Client: This site on a DUF1320 family protein mixes greasy side chains with charged ones. How does a small helical binder cover the first kind while finding partners for the second?

The target: MSYATTEQLLQWFGAAEVCEVAVPDDQVPIVAALLRLALAGQHDDSYSAAEWQAADAALLRIQTALQEAQHLMDSYLASRYPLPLSETVVNASPLPRMCATMALALLHDNRLPKALAQRQQQVLEWLQSLSAGKVELAPLLAQSGRVANGPEFVSGLRLFNHDTLRTFMR

The starting 66-residue minibinder: DEELTDDEKALKAMFEANLDEMMEDFEYLLENEDDEEEIEEAMQRLREEFEEAEEFYLEELRELQQ

A model of the two together, with the target as the first chain:
Amino acid sequence: MSYATTEQLLQWFGAAEVCEVAVPDDQVPIVAALLRLALAGQHDDSYSAAEWQAADAALLRIQTALQEAQHLMDSYLASRYPLPLSETVVNASPLPRMCATMALALLHDNRLPKALAQRQQQVLEWLQSLSAGKVELAPLLAQSGRVANGPEFVSGLRLFNHDTLRTFMR
Amino acid sequence: DEELTDDEKALKAMFEANLDEMMEDFEYLLENEDDEEEIEEAMQRLREEFEEAEEFYLEELRELQQ
């Protein structure tokens, strides 16, 4: 299971936008109510077969994006934390919302809005800080991979080509 | 902040990062959602989520200070 659920993604970012980006290009457009019914497993004959097919395809893309976001986040966590993390700690951390942000960014692909691109960059910076030991999830979770917490010089050159316009906007 | 141990600072930082994400999600929703009922439901969910996150933080903080 990913750090975030499809239901959380819909709640946090709005089902209308998620429907717009999650439906494959070769499928009919759907409305949020249909996606929620498909998520609940409540397929019936109030929508066309093509609409149900598009909703199911959108759900698969969402679930795949959430899984890929989890795998990316795990690549930052694995050196310092035993995986899987406990659900209690995950749900009290920013990880679910960060996962949902990354998944939504994946669904937008090459049409990523500027506001979402800024959030994606902030998530990536936080994950990099976590892997470097500059931030910790919880005291007990860092037992296997703790790195020195002392100051380290970080070259500006290693940071500049991966950021959007955030650095220039400061 | 002052007189917090390293473990207490980490716990507080995690709680604050979670709050930052809650607010970022809500601000994003406001920019993209026009339905007043959806916005009110999101505000109610945010309040509930904040209360749960704060309760977890305070319980863990108390245990660290014992």

Consultant: Comparing mutants helps answer that. All structures and binding effects here are computed predictions, not measurements. Each mutant is judged against the template, the best binder design so far.

Client: What does valine in place of Ala17 do, in the binder's first helix?

Consultant: It is predicted to strengthen binding, and this mutant becomes the template. Both side chains rest on target Pro94, but valine's extra methyl groups plausibly cover that nonpolar ring better. The binder also shifts, so the benefit may not be purely local.

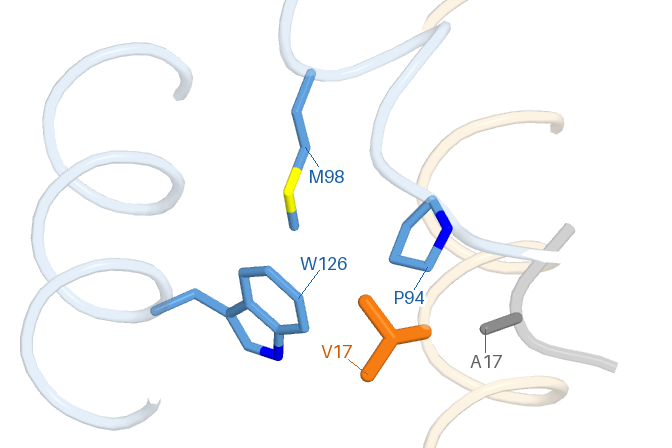
Valine in place of Ala17 near target Pro94, Met98 and Trp126, with the old side chain gray, the new one orange and target residues blue. These views use one predicted model apiece and draw its polar contacts as dashes; some don't hold up in repeat predictions, and the text doesn't count them.

Client: How about valine in place of Leu19, leucine in place of Glu24 and arginine in place of Gln65?

Consultant: The modelled interaction gets stronger, and all three are carried forward. Val19 reaches target Leu165, a hydrophobic contact that leucine never held steadily. Leu24 lies against target Arg119 without glutamate's salt bridge, while position 65 stays clear of the target. The new contact may help, but no single mutation can take the credit.

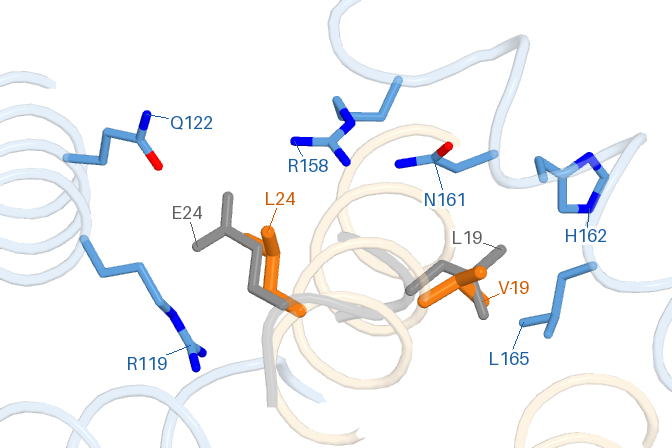
Leucine in place of Glu24 and valine in place of Leu19, near target Arg119 and Leu165.

Client: And phenylalanine in place of Asn18, serine in place of Glu21 and leucine in place of Glu38?

Consultant: That is a much poorer predicted binder, so the template stays. Phe18 adds target Ala92 to its neighbors Ser93 and Pro94, but Ser21 loses the salt bridge to target Arg119, and Leu38 loses one to target Arg36. Removing two charge pairs may outweigh the added packing.

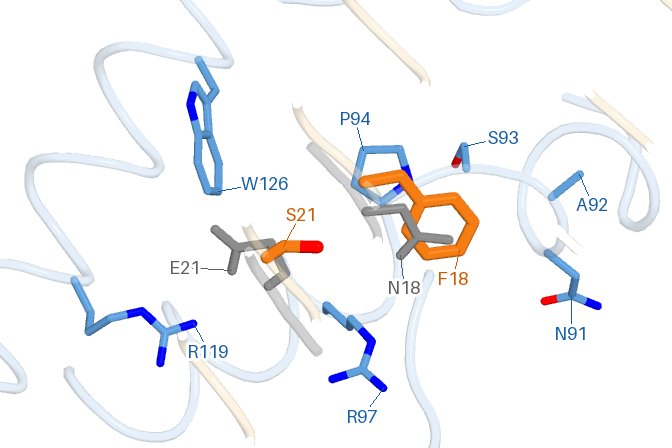
Serine in place of Glu21 and phenylalanine in place of Asn18, near target Pro94, Arg97 and Arg119.

Client: What about alanine in place of Val17, with asparagine in place of Asp20?

Consultant: Predicted binding is essentially unchanged, and neither is kept. Alanine still meets target Pro94, and Asn20 gives up only a glancing contact with target Leu157. Valine's earlier advantage may depend on context, or the second mutation may offset its loss.

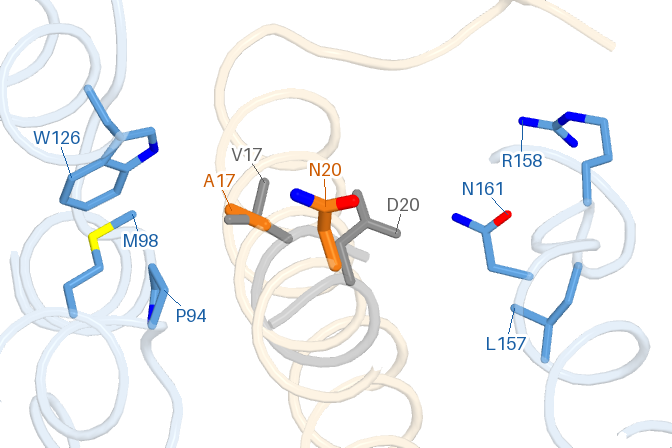
Asparagine in place of Asp20 and alanine in place of Val17, near target Pro94 and Leu157.

Client: Glutamine in place of Met22?

Consultant: This is predicted to destabilize the complex severely. Either residue lies against target Arg97, and binder Leu29 loses touch with target Phe13. The contacts explain little, though methionine may suit the hydrocarbon stem of arginine better than a polar amide does.

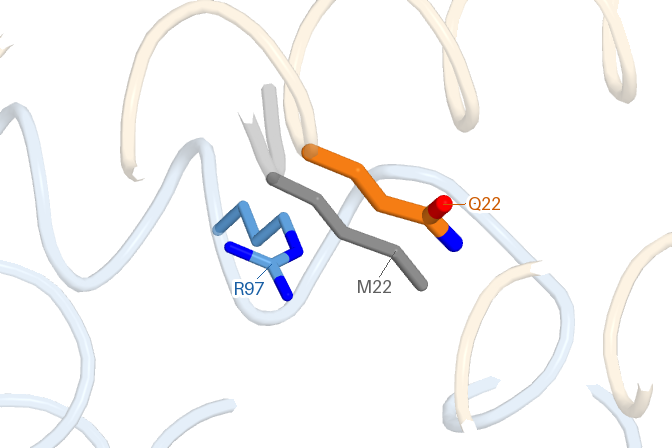
Glutamine in place of Met22, beside target Arg97.

Client: What happens with lysine in place of Asn32 and leucine in place of Glu60?

Consultant: The pair is predicted to stabilize the complex, giving a new template. Asn32 merely touched target Glu17, whereas lysine forms a salt bridge with it and hydrogen-bonds to the backbone of target Phe13. On the second helix, Glu60 only grazed target Leu140, while leucine settles on target Thr88 and Val89. The binder shifts, and its Asn18 gains hydrogen bonds to the backbone of target Ala92 and Ser93. Either mutation could be responsible.

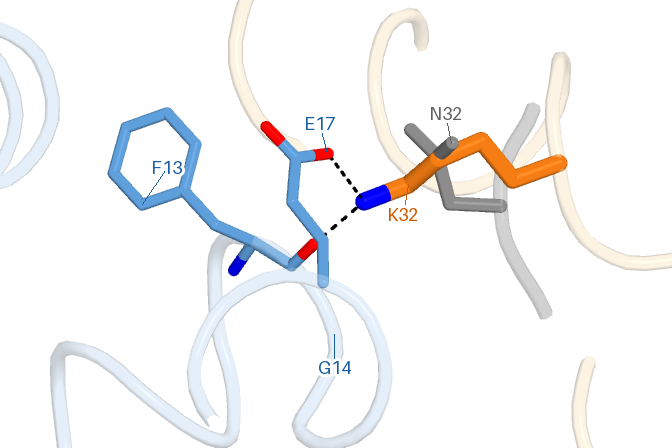
Lysine in place of Asn32, near target Phe13, Gly14 and Glu17.

Client: Leucine in place of Val17, together with arginine in place of Tyr57?

Consultant: Expect a far weaker binder. Leucine touches target Pro94 and Trp126, as valine does in this template. Arg57 abandons tyrosine's contact with target His162, and binder Glu54 loses its hydrogen bond to that histidine. Disruption there is a plausible cause, though leucine's bulk could also matter.

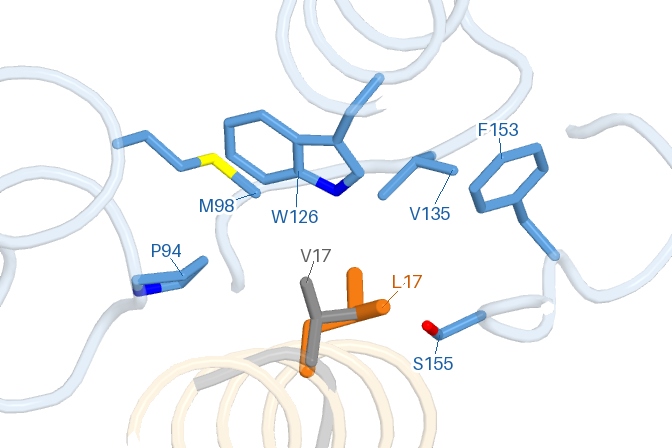
Leucine in place of Val17, near target Pro94, Met98 and Trp126.

Client: Take alanine in place of Val17, leucine in place of Val19 and methionine in place of Glu21.

Consultant: The modelled interaction gets much weaker. Ala17 loses target Trp126, while Leu19 keeps target Leu165. Met21 gains target Phe153 but cannot pair with Arg119. Both mutants lacking Glu21 fare badly, which suggests its charge matters, although neither isolates it.

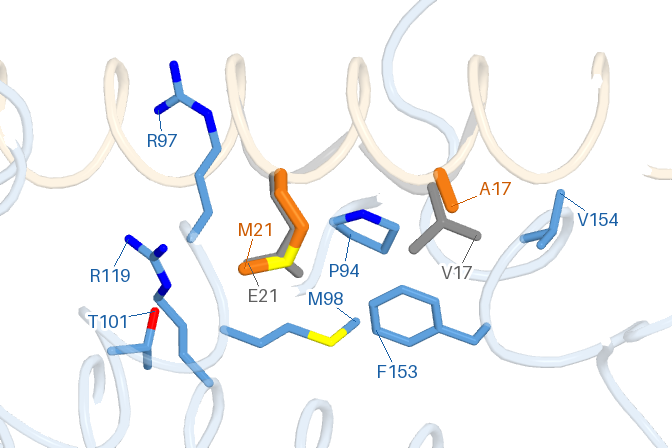
Methionine in place of Glu21 and alanine in place of Val17, near target Pro94, Arg97 and Arg119.

Client: Arginine in place of Glu59?

Consultant: That alone is predicted to weaken binding sharply. Glutamate rested on target Thr88, but arginine finds no steady partner. The binder moves, and its Phe15 and Asn18 lose interactions with target His162 and Ala92, respectively. The charge reversal may therefore act by unsettling the wider fit.

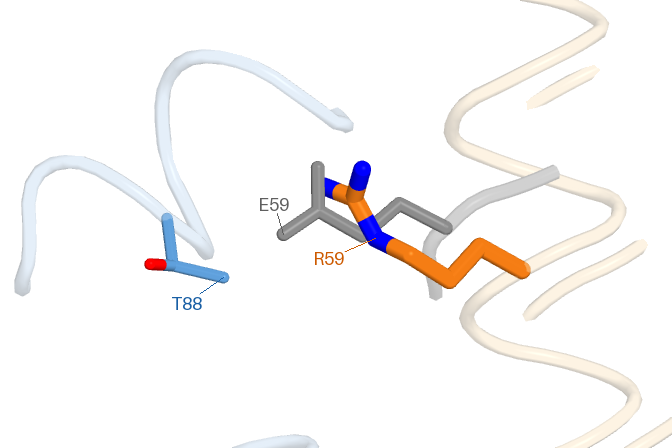
Arginine in place of Glu59, beside target Thr88.

Client: How do threonine in place of Asp7, threonine in place of Phe15 and histidine in place of Tyr28 fare?

Consultant: They make a far poorer predicted binder. In the template, Asp7 touches target Pro139, Phe15 meets target His162, and Tyr28 contacts target Phe13 and Glu17. The mutant has no reliably modelled placement, so its contacts cannot explain the result.

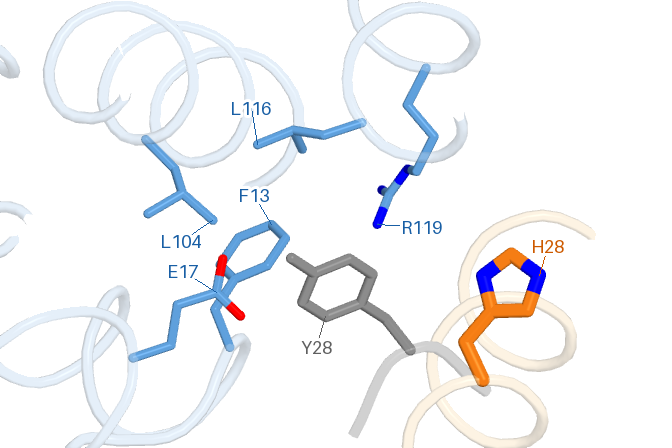
Histidine in place of Tyr28, overlaid on the template's pose, near target Phe13 and Glu17.

Client: Valine in place of Leu11, plus asparagine in place of Phe56?

Consultant: Predicted binding hardly moves, and the template stands. Val11 sits on target Pro139, which leucine only brushed. Asn56 keeps phenylalanine's contacts with target Thr88, Asn91 and Ala92, so this fairly polar patch may not need an aromatic ring.

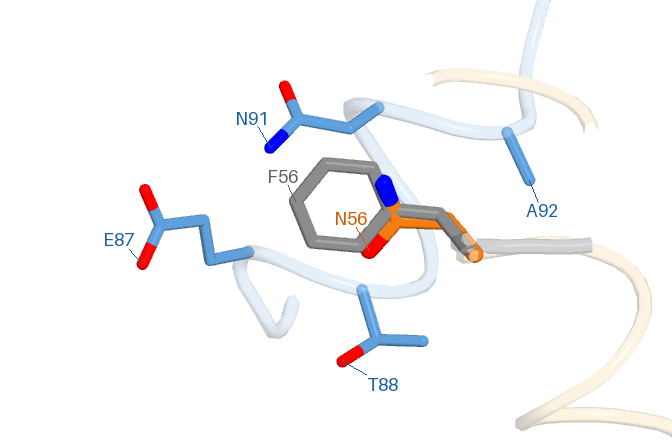
Asparagine in place of Phe56, near target Thr88, Asn91 and Ala92.

Client: What if we put glutamate back in place of Leu24?

Consultant: The modelled interaction is about as strong, so leucine stays. Packing against target Arg119 gives way to a salt bridge, and either seems adequate. Leu24 was thus probably not the main source of the earlier triple mutant's gain.

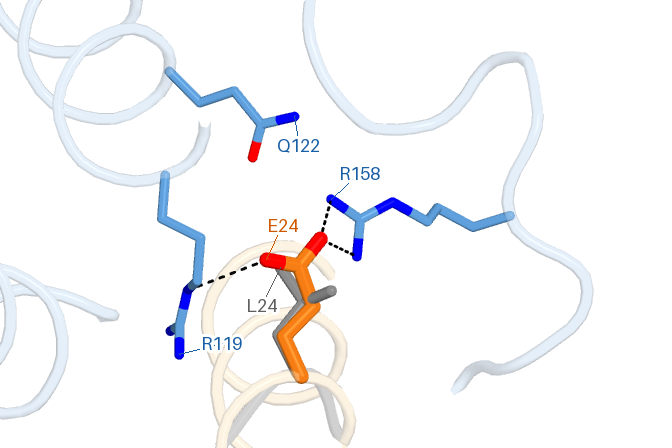
Glutamate in place of Leu24, near target Arg119, Gln122 and Arg158.

Client: Tyrosine in place of Phe15, glycine in place of Asp25 and tryptophan in place of Leu60?

Consultant: This mutant is expected to be a much weaker binder. Tyr15 loses target His162, and Trp60 leaves target Thr88 and Val89 for Leu140 and Gln143. Gly25 forfeits salt bridges to target Arg97 and Arg119, and glycine also tends to loosen helices. Any of these could contribute.

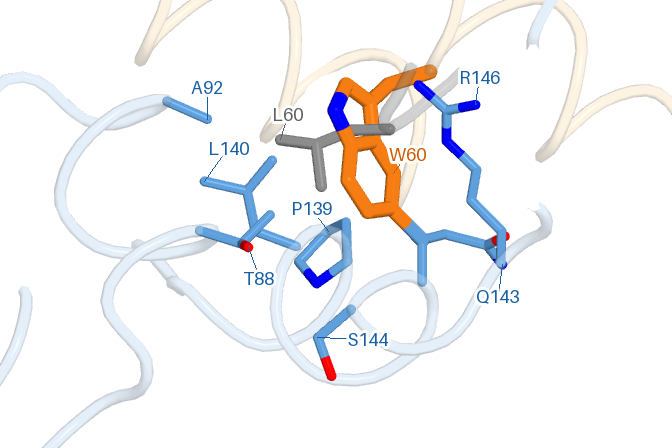
Tryptophan in place of Leu60, near target Thr88, Leu140 and Gln143.

Client: And methionine in place of Phe15, with leucine in place of Glu49?

Consultant: They are predicted to destabilize the complex greatly, and the mutant's position on the target is uncertain. Leucine cannot supply Glu49's hydrogen bond to target Trp12 or its salt bridge to target Arg97. Methionine also removes the ring against target His162. Every mutant replacing Phe15 does poorly, but always alongside other mutations.

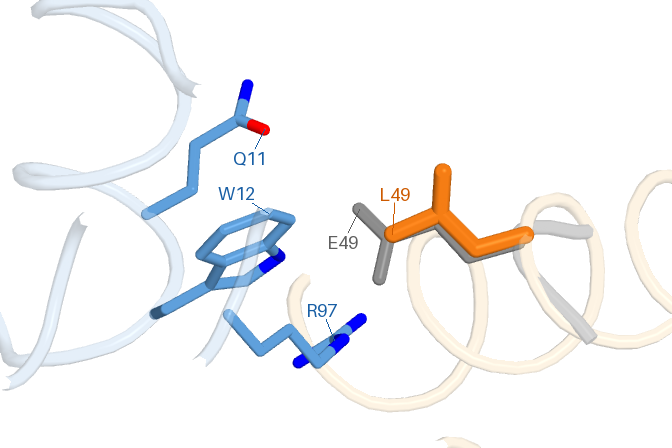
Leucine in place of Glu49, overlaid on the template's pose, near target Gln11, Trp12 and Arg97.

Client: What does histidine in place of Tyr28 do by itself?

Consultant: It leaves predicted binding about level and is not adopted. Like tyrosine, histidine rests on target Phe13 and hydrogen-bonds to target Glu17. The earlier setback involving this mutation therefore more likely came from position 7, position 15 or the combination.

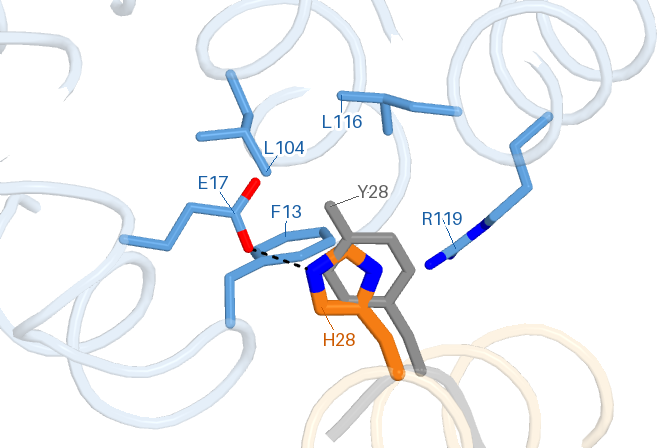
Histidine in place of Tyr28, near target Phe13, Glu17 and Leu104.

Client: Tryptophan in place of Phe50?

Consultant: No appreciable change in binding is predicted. Tryptophan keeps target His162, Leu165 and Arg166 but loses Met169, while binder Phe15 slips off His162. The larger ring seems to offer no net advantage, so phenylalanine remains.

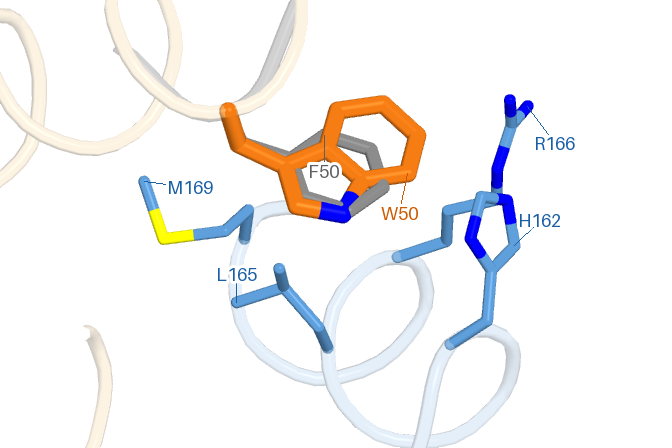
Tryptophan in place of Phe50, near target His162, Leu165, Arg166 and Met169.

Client: Which design comes out best overall?

Consultant: The template carrying Val17, Val19, Leu24, Lys32, Leu60 and Arg65. It is a far better predicted binder than the starting design, with a confidently modelled interface.

Its sequence: DEELTDDEKALKAMFEVNVDEMMLDFEYLLEKEDDEEEIEEAMQRLREEFEEAEEFYLELLRELRQ

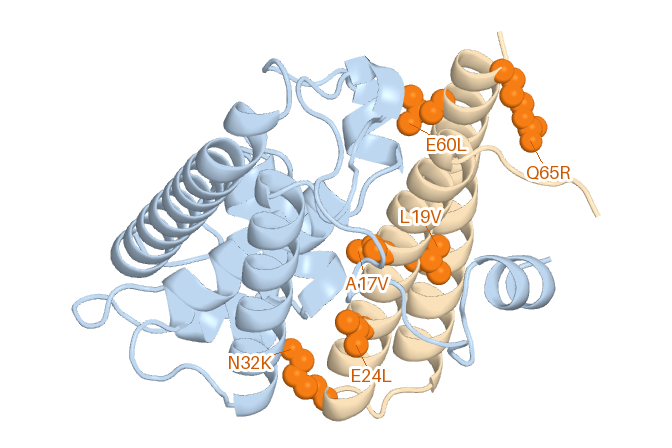
The whole final complex, with the target pale blue, the binder pale orange and side chains that differ from the start as orange spheres.

Client: So what does this target want from a binder?

Consultant: The predictions favor acidic binder residues at 21, 25 and 49, facing target Arg97 and Arg119, and lysine at 32 opposite target Glu17. They favor modest hydrophobic side chains on nonpolar spots: Val17 on target Pro94, Val19 on Leu165 and Leu60 on Val89. Binder Phe15, Phe50 and Tyr57 surround target His162, while binder Asn18 hydrogen-bonds to the target's backbone. Much of this rests on combined mutations, so individual contributions remain uncertain.

Positions 24, 28, 50 and 56 appear to tolerate the alternatives tried. The clearest things to avoid are glutamine in place of Met22 and arginine in place of Glu59, each predicted to weaken binding greatly on its own. The predictions also caution against stripping out the central acidic residues or the rings around target His162.